# Tuning a minibinder against an Actinotalea SMI1/KNR4 family protein

The target is an SMI1/KNR4 family protein from Actinotalea, possibly a single domain of it.

Target sequence: MTAPGAARMAEVERTLGVSLPEPVRALYRVSDGWYSAAGEWFVIWPLRRLVEGNQDAWELGLPRNLLAFGDDGTGDPFCVDLDDSTDVVVRWNWIDLEVEPQGSVAAFRDEWLR

The starting design is an 81-residue minibinder: MAKRKRKLTTEEKLRLLVEGFLKLVSRQAKKEGRKVEQYYYLIPAAFQGKPEEALSKLSPEDETVKWYYEQFLRKIRRILA

Predicted starting complex, target first:
Amino acid sequence: MTAPGAARMAEVERTLGVSLPEPVRALYRVSDGWYSAAGEWFVIWPLRRLVEGNQDAWELGLPRNLLAFGDDGTGDPFCVDLDDSTDVVVRWNWIDLEVEPQGSVAAFRDEWLR
Amino acid sequence: MAKRKRKLTTEEKLRLLVEGFLKLVSRQAKKEGRKVEQYYYLIPAAFQGKPEEALSKLSPEDETVKWYYEQFLRKIRRILA
């Protein structure tokens, strides 16, 4: 599969004003998002959703240091913390306003991308 | 991250969820030059056991609203479980 292209990732970075951390870039080199056939949602969002997904989330109160790249099917986003270790995945709980650890990127992949 | 001081009731959780859904749909409707009122029916349909019927009334152009609604429905089920 052709990678989604450095141009689209660069556009995301330019528009959001962030640098996509290497663990996040590595996820997108495998595929442009990851769709759960069993659950019928994108566990990892396609790149076309990253800009609006993060802009919407930050406007609604996601902490600005969290960069969202997917969700758990209910809209609670999977994120990396740009101000901390970017090899660690967290989930933001919109109801309780809490950060929920999801482990390393490897542990996240094992749990959610099966 | 800071915890909430107390746990929310089910009613409070559902109210926040509806508010969030409406904010997302309103922003999308504005981007597409549509009236948000055309989507209001989605909310009672979720609580009256008719979400599939409500989804079938969305046009193919409503892909993003469909995405938000599916998240909304799954969250309702999780809250009510």

The target's site includes a helical stretch carrying basic R48 and R49, acidic E52, D56 and E59, and hydrophobic L60. It also takes in a strand and loop running from D71 to D76, and a patch around I95 and L97. The binder meets it with helices 1 and 4 and its N-terminal loop.

All structures and binding effects here come from computation, with nothing measured. Each trial is built on the current lead, the best design so far, and compared with it.

## Trial 1: R4V and T64I

Bearing R4V and T64I, the binder is predicted to bind much less strongly. In the starting design, its N-terminal R4 hydrogen-bonds to the backbone of target I95 and packs against D96 and L97, while T64 on helix 4 only grazes target R49. The variant has no reliable docked position. Valine lacks arginine's reach and side-chain donors, a plausible cause, though T64I may contribute.

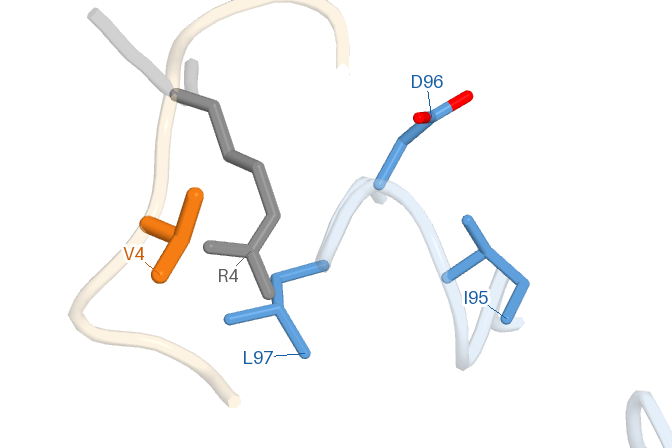
R4V near target I95, D96 and L97, with the variant overlaid on the earlier pose, the old side chain gray, the new one orange and target residues blue. Each close-up shows one of several predicted models, with close polar atoms joined by dashes; some don't hold up in repeat predictions, and the text doesn't count them.

## Trial 2: K23I

If K23I is made, the binder is expected to bind better. Position 23 on helix 1 packs against target L60 both before and after. Isoleucine probably suits a leucine neighbor better, offering a branched hydrocarbon surface with no charge to keep solvated. This variant becomes the current lead.

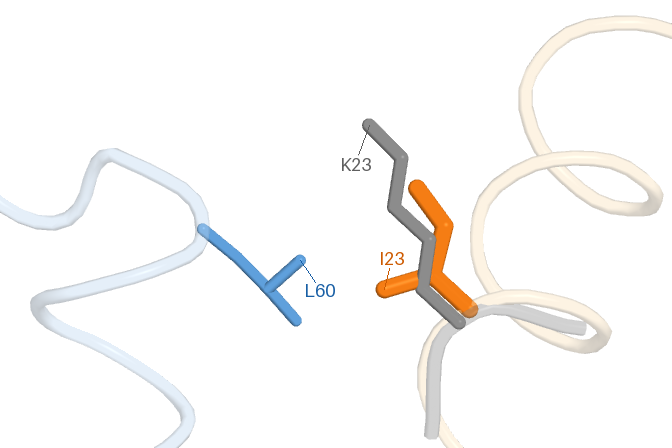
K23I beside target L60.

## Trial 3: Q71H and K75R

With Q71H and K75R, the modelled complex seems far more loosely bound. On the lead's helix 4, Q71 hydrogen-bonds to target D71 and rests against T74 and G75. Binder K75 hydrogen-bonds to and packs against T74, and forms a salt bridge with D76. The variant cannot be placed with confidence. A rigid ring or a broader cationic group might fit this loop poorly, but the two effects can't be separated.

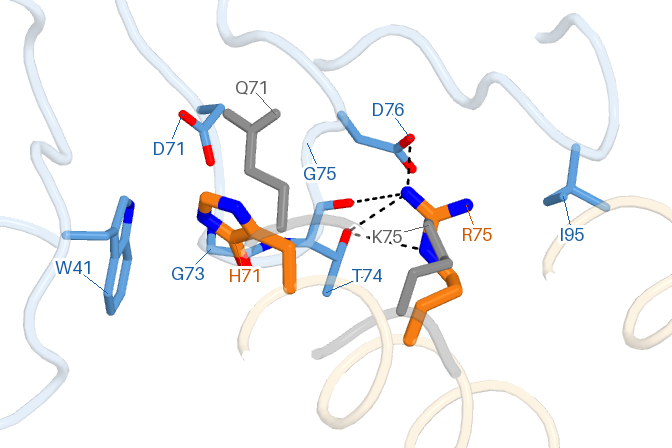
Q71H and K75R near target D71, T74, G75 and D76.

## Trial 4: R4M and R74L

After R4M and R74L, the predicted hold on the target is much looser than the current lead's. Binder R74, on helix 4, normally hydrogen-bonds to the backbone of target E40 and G73 and lies against G73 and T74. Neither new side chain can replace an arginine's backbone hydrogen bonds, here or at target I95. Either loss could explain why no convincing pose emerges.

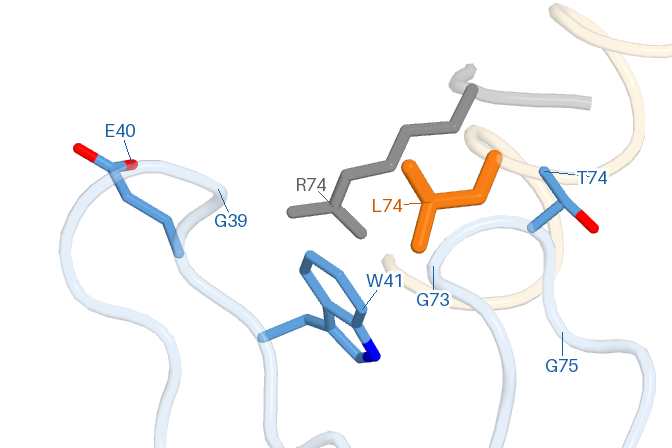
R74L near target E40, G73 and T74.

## Trial 5: R4K

Bearing R4K alone, the binder is predicted to bind less strongly. Lysine keeps the charge, yet makes no stable contact where arginine engaged target I95, D96 and L97. Positive charge therefore seems insufficient. Arginine's extra reach and flat guanidinium group probably let it pack and donate a hydrogen bond together.

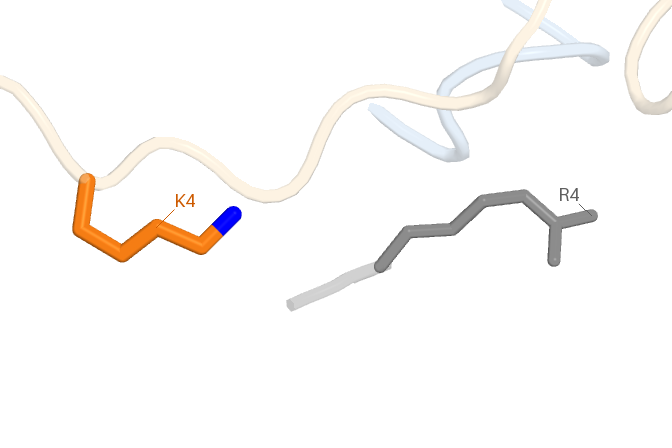
R4K, with the old binder overlaid on the new pose and no target residue close enough to draw.

## Trial 6: M1D, K13Q and R78K

If M1D, K13Q and R78K are made, the binder is expected to bind far worse. In the lead, M1 brushes target W92, K13 on helix 1 packs against I95, and R78 on helix 4 pairs with D72 while sitting near positive R91. The variant yields no trustworthy pose. Together the mutations reduce net positive charge against a largely acidic site, which may matter, but none can be singled out.

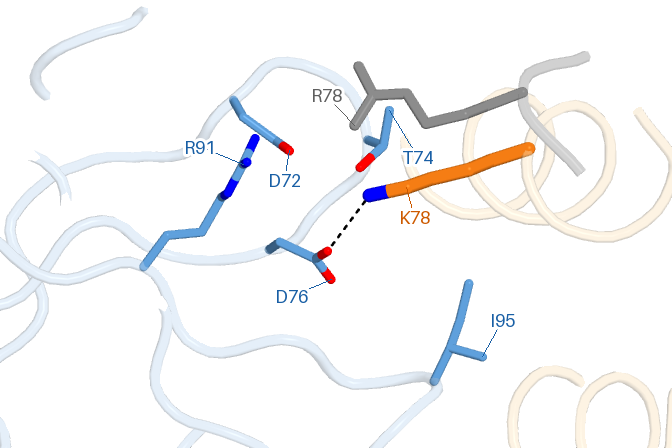
R78K near target D72, T74 and R91.

## Trial 7: L24S

With L24S, the modelled complex seems more loosely bound. Leucine on helix 1 packs against target L60, whereas small, polar serine hardly reaches it. Binder R27 picks up a contact with L60, apparently without making up the loss. This suggests that position 24 needs some hydrophobic bulk.

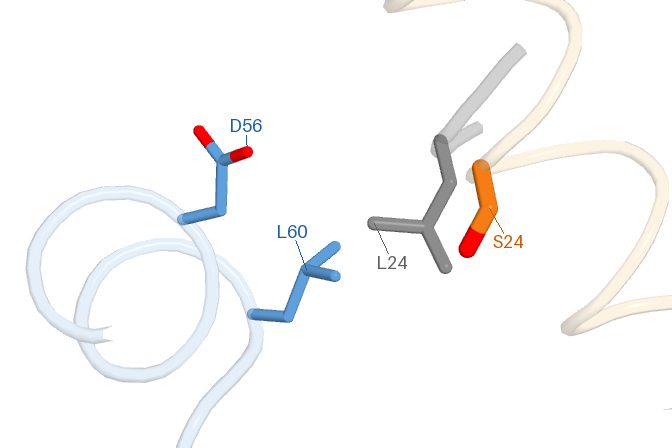
L24S beside target D56 and L60.

## Trial 8: L16I, I23V and R27K

After L16I, I23V and R27K, the predicted hold is about as tight as the current lead's. All three lie on helix 1. Isoleucine 16 packs against target I95, which leucine only skimmed, and valine 23 still meets L60. Lysine 27 preserves the salt bridges to target D56 and E59, although binder K31 loses its own to D56. These conservative swaps seem tolerated together, or their effects cancel. The lead stays unchanged.

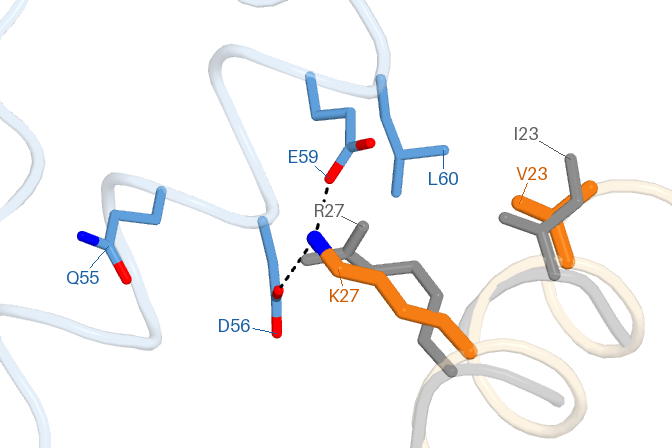
R27K and I23V near target D56, E59 and L60.

## Trial 9: R77E and R78K

Bearing R77E and R78K on helix 4, the binder is predicted to bind more strongly. Position 77 has no persistent target contact in either form. Lysine 78, like arginine, pairs with target D72 and stays near R91. Elsewhere, binder L24 gains packing against D56.

The contacts don't really explain the gain. Glutamate might stabilize this very basic stretch of helix, but that is a guess. Both mutations enter the current lead, and R78K now looks a less likely culprit for trial 6.

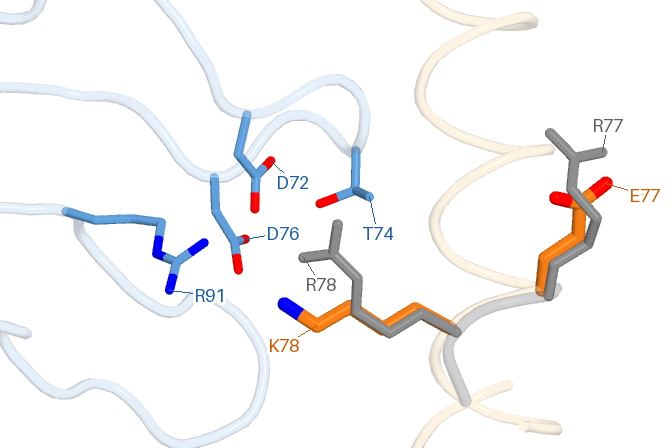
R78K and R77E, shown with target D72, T74, D76 and R91.

## Trial 10: Q71S

If Q71S is made, the binder is expected to bind much worse. Serine loses glutamine's hydrogen bond to target D71 and keeps only glancing contact with T74 and G75. Both side chains are polar, so the problem is probably reach: glutamine can lie along the loop and still bring its amide to the aspartate.

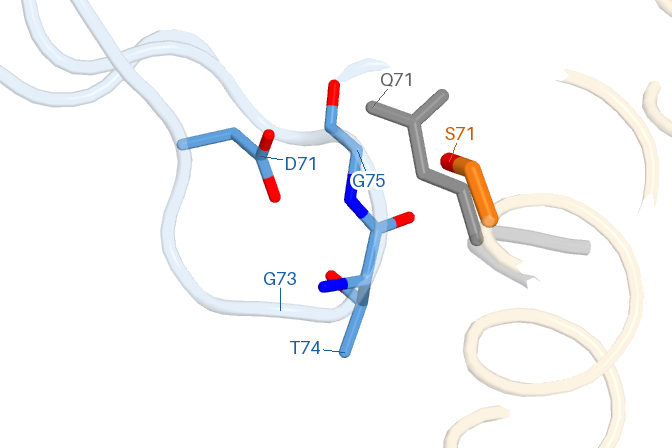
Q71S beside target D71, T74 and G75.

## Trial 11: Y40E

With Y40E, the modelled complex seems much more loosely bound. Binder position 40, on helix 2, makes no lasting target contact as either residue. Even so, binder L24 loses its packing against target D56, R27 its packing against E59, and E63 its salt bridge to R48. The effect looks indirect, perhaps because the tyrosine helps hold the binding helices in place.

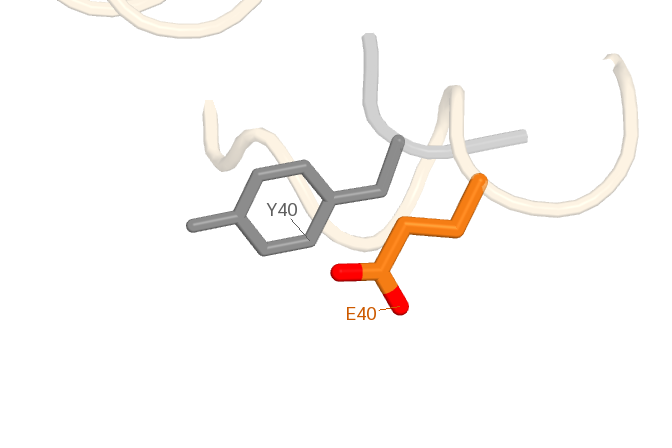
Y40E, with no target residue close enough to draw.

## Trial 12: Q28E and Q71S

After Q28E and Q71S, the predicted hold is far looser than the current lead's. Serine 71 again misses target D71. On helix 1, Q28 only brushes target E52, and glutamate puts a like charge beside it. Binder Y68 gains a hydrogen bond to E52, while K31 loses its salt bridge to D56. Since Q71S is already costly alone, this trial says little about Q28E.

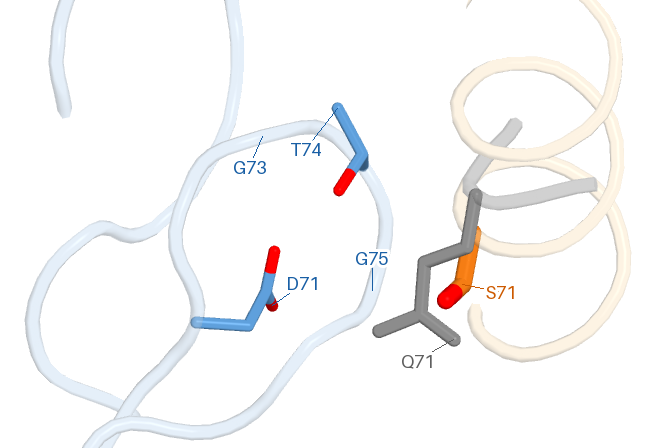
Q71S near target D71, G73, T74 and G75.

## Trial 13: R27K, E63D and R74M

Bearing R27K, E63D and R74M, the binder is predicted to bind far less strongly, and its placement becomes uncertain. In the lead, R27 pairs with target D56 and E59, and E63 on helix 4 with R48 and R49. Aspartate may be too short for the latter job, and methionine cannot make R74's hydrogen bonds to the target backbone. R27K kept its salt bridges in trial 8, so suspicion falls mainly on the other two.

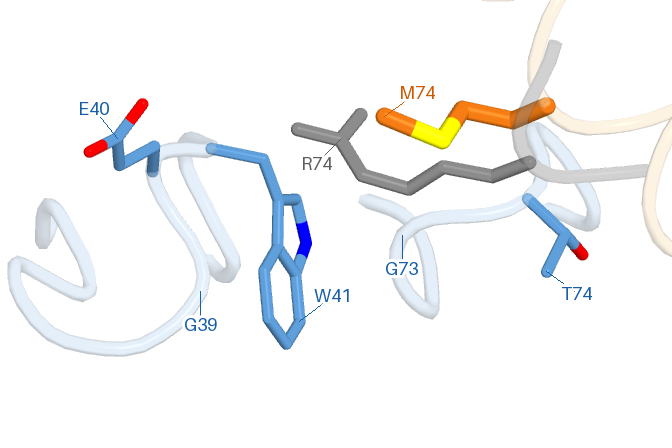
R74M near target E40, G73 and T74.

## Trial 14: R74M and K75R

If R74M and K75R are made, the binder is expected to bind much worse. No dependable pose is found. These neighbors normally grip the target's G73 to D76 loop together. Methionine removes the hydrogen-bond donors at 74, and arginine reshapes the partner for target T74 and D76. Both have appeared in poor variants before, but neither alone.

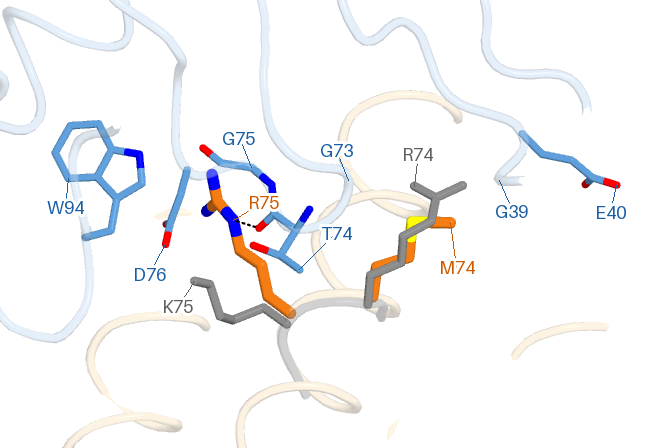
R74M and K75R near target E40, G73, T74 and D76.

## Trial 15: Q28E

With Q28E by itself, the modelled complex seems far more loosely bound. The original glutamine hardly touches target E52, yet the variant has no credible docked arrangement. Repulsion is the likely reason, given the like-charge approach seen in trial 12, though it is unclear why that double mutant kept a pose. Even a marginal contact position can be sensitive to charge.

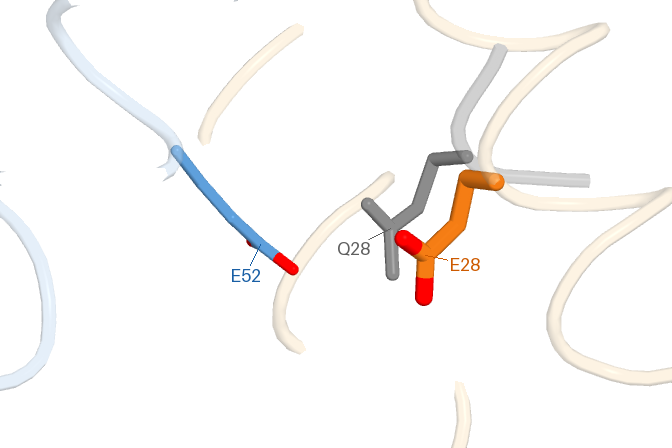
Q28E beside target E52.

## Trial 16: M1Q and R74L

After M1Q and R74L, the predicted hold is much looser than the current lead's. Binder M1 had packed against target W92, and R74 had bonded to the E40 and G73 backbone. Once more, a variant with a nonpolar residue at 74 cannot be docked reliably. The repetition points toward those hydrogen bonds, although a companion mutation is always present.

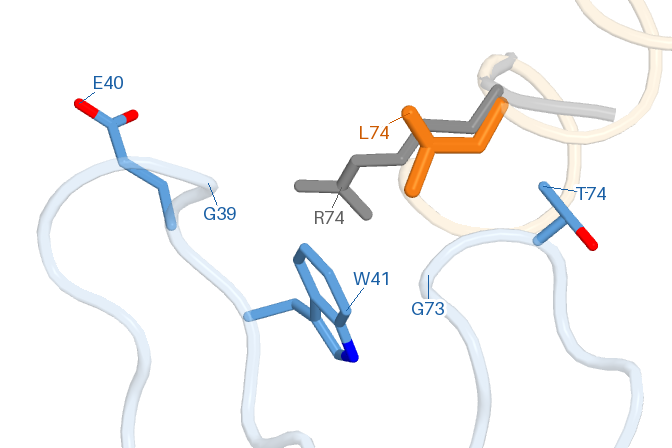
R74L near target E40, G73 and T74, with the variant overlaid on the earlier pose.

## Trial 17: R4H, L24F and E63Q

Bearing R4H, L24F and E63Q, the binder is predicted to bind much less strongly, and it docks differently. Histidine 4 loses the hydrogen bond to target I95 and just grazes L97. Phenylalanine 24 makes no stable contact where leucine met D56 and L60. Glutamine 63 rests against target A38, with the salt bridges to R48 and R49 gone. Any of these losses could be a cause or a consequence of the shift.

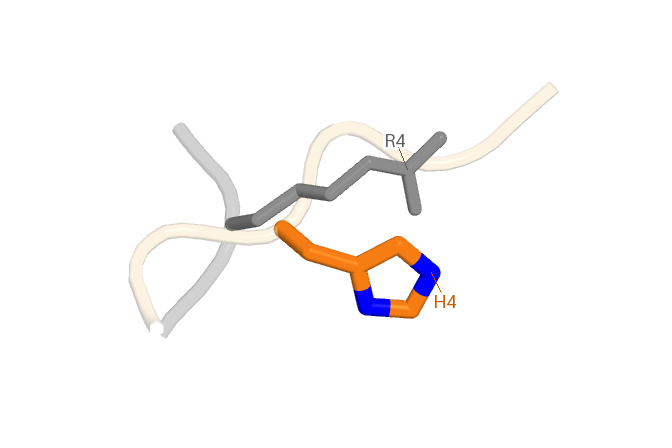
R4H, with the old binder overlaid on the new pose and no target residue close enough to draw.

## Trial 18: E63Q and K75E

If E63Q and K75E are made, the binder is expected to bind far worse, and no clear pose survives. E63Q removes the charge that pairs with target R48 and R49. K75E puts an acid where lysine paired with target D76. Both work against the site's charge pattern, so the cost could come from either or both.

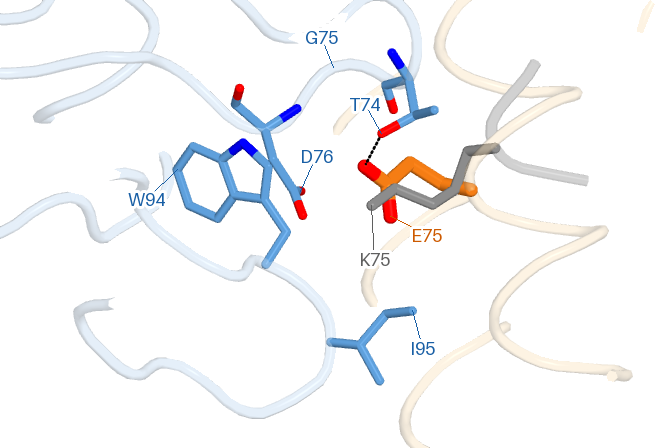
K75E near target T74, G75 and D76.

## Trial 19: T10I, T64S and Y68K

With T10I, T64S and Y68K, the modelled complex seems more tightly bound. On helix 4, tyrosine 68 hydrogen-bonded to target D56, whereas lysine forms salt bridges with both E52 and D56. Position 64 switches its hydrogen bond from target R49 to E52. Position 10 on helix 1 has no steady contact before or after.

Binder W67 gains packing against E52, while K31 gives up its salt bridges to E52 and D56. A lysine well placed between these acids is an appealing explanation, but Y68K is not tested alone. All three mutations are kept.

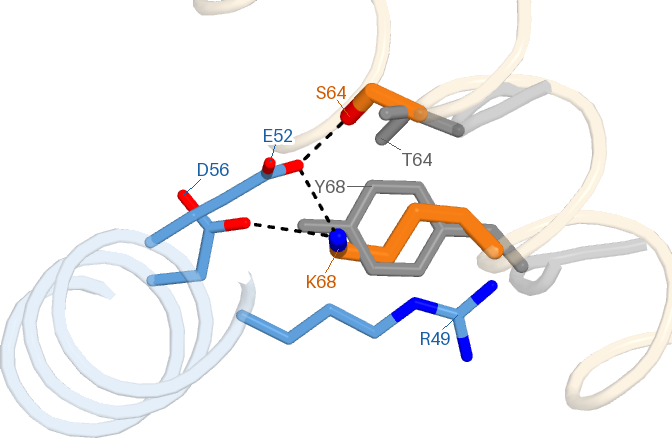
Y68K and T64S near target R49, E52 and D56.

## The resulting design

The best design overall comes from trial 19 and carries T10I, K23I, T64S, Y68K, R77E and R78K. It is predicted to bind far better than the start, with a confidently modelled interface.

Final sequence: MAKRKRKLTIEEKLRLLVEGFLILVSRQAKKEGRKVEQYYYLIPAAFQGKPEEALSKLSPEDESVKWKYEQFLRKIEKILA

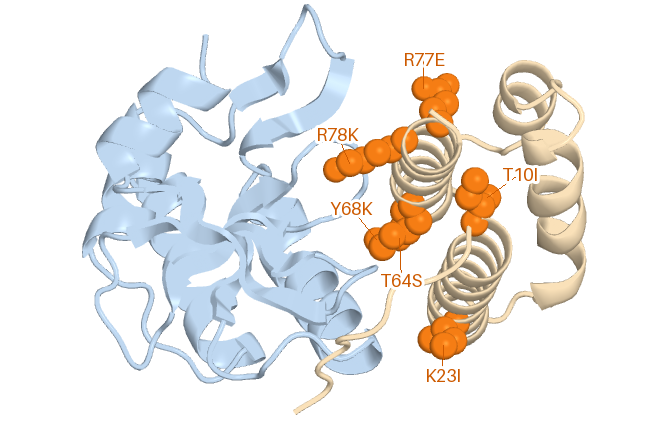
The final complex, with the target pale blue, the binder pale orange and side chains that differ from the start as orange spheres.

## What this target wants from a binder

Along the target's D71 to D76 segment, the predictions favor long polar and basic side chains on helix 4: glutamine at 71 for D71, arginine at 74 for the E40 and G73 backbone, and lysines at 75 and 78 for D76 and D72. Only Q71 is tested alone. At the target's I95 patch, they favor arginine at binder position 4, where even lysine falls short.

On the target's helical face, they favor aliphatic residues at binder positions 23 and 24 against L60, and positive charges at 27 and 68 for E52, D56 and E59. The best design also pairs its E63 with target R48 and R49, and packs W67, never varied here, against W45, R49 and E52.

The predictions argue against shrinking binder residues 24 or 71 to serine, placing an acid at 28 or 40 and, less directly, putting a nonpolar residue at 74 or an acid at 75.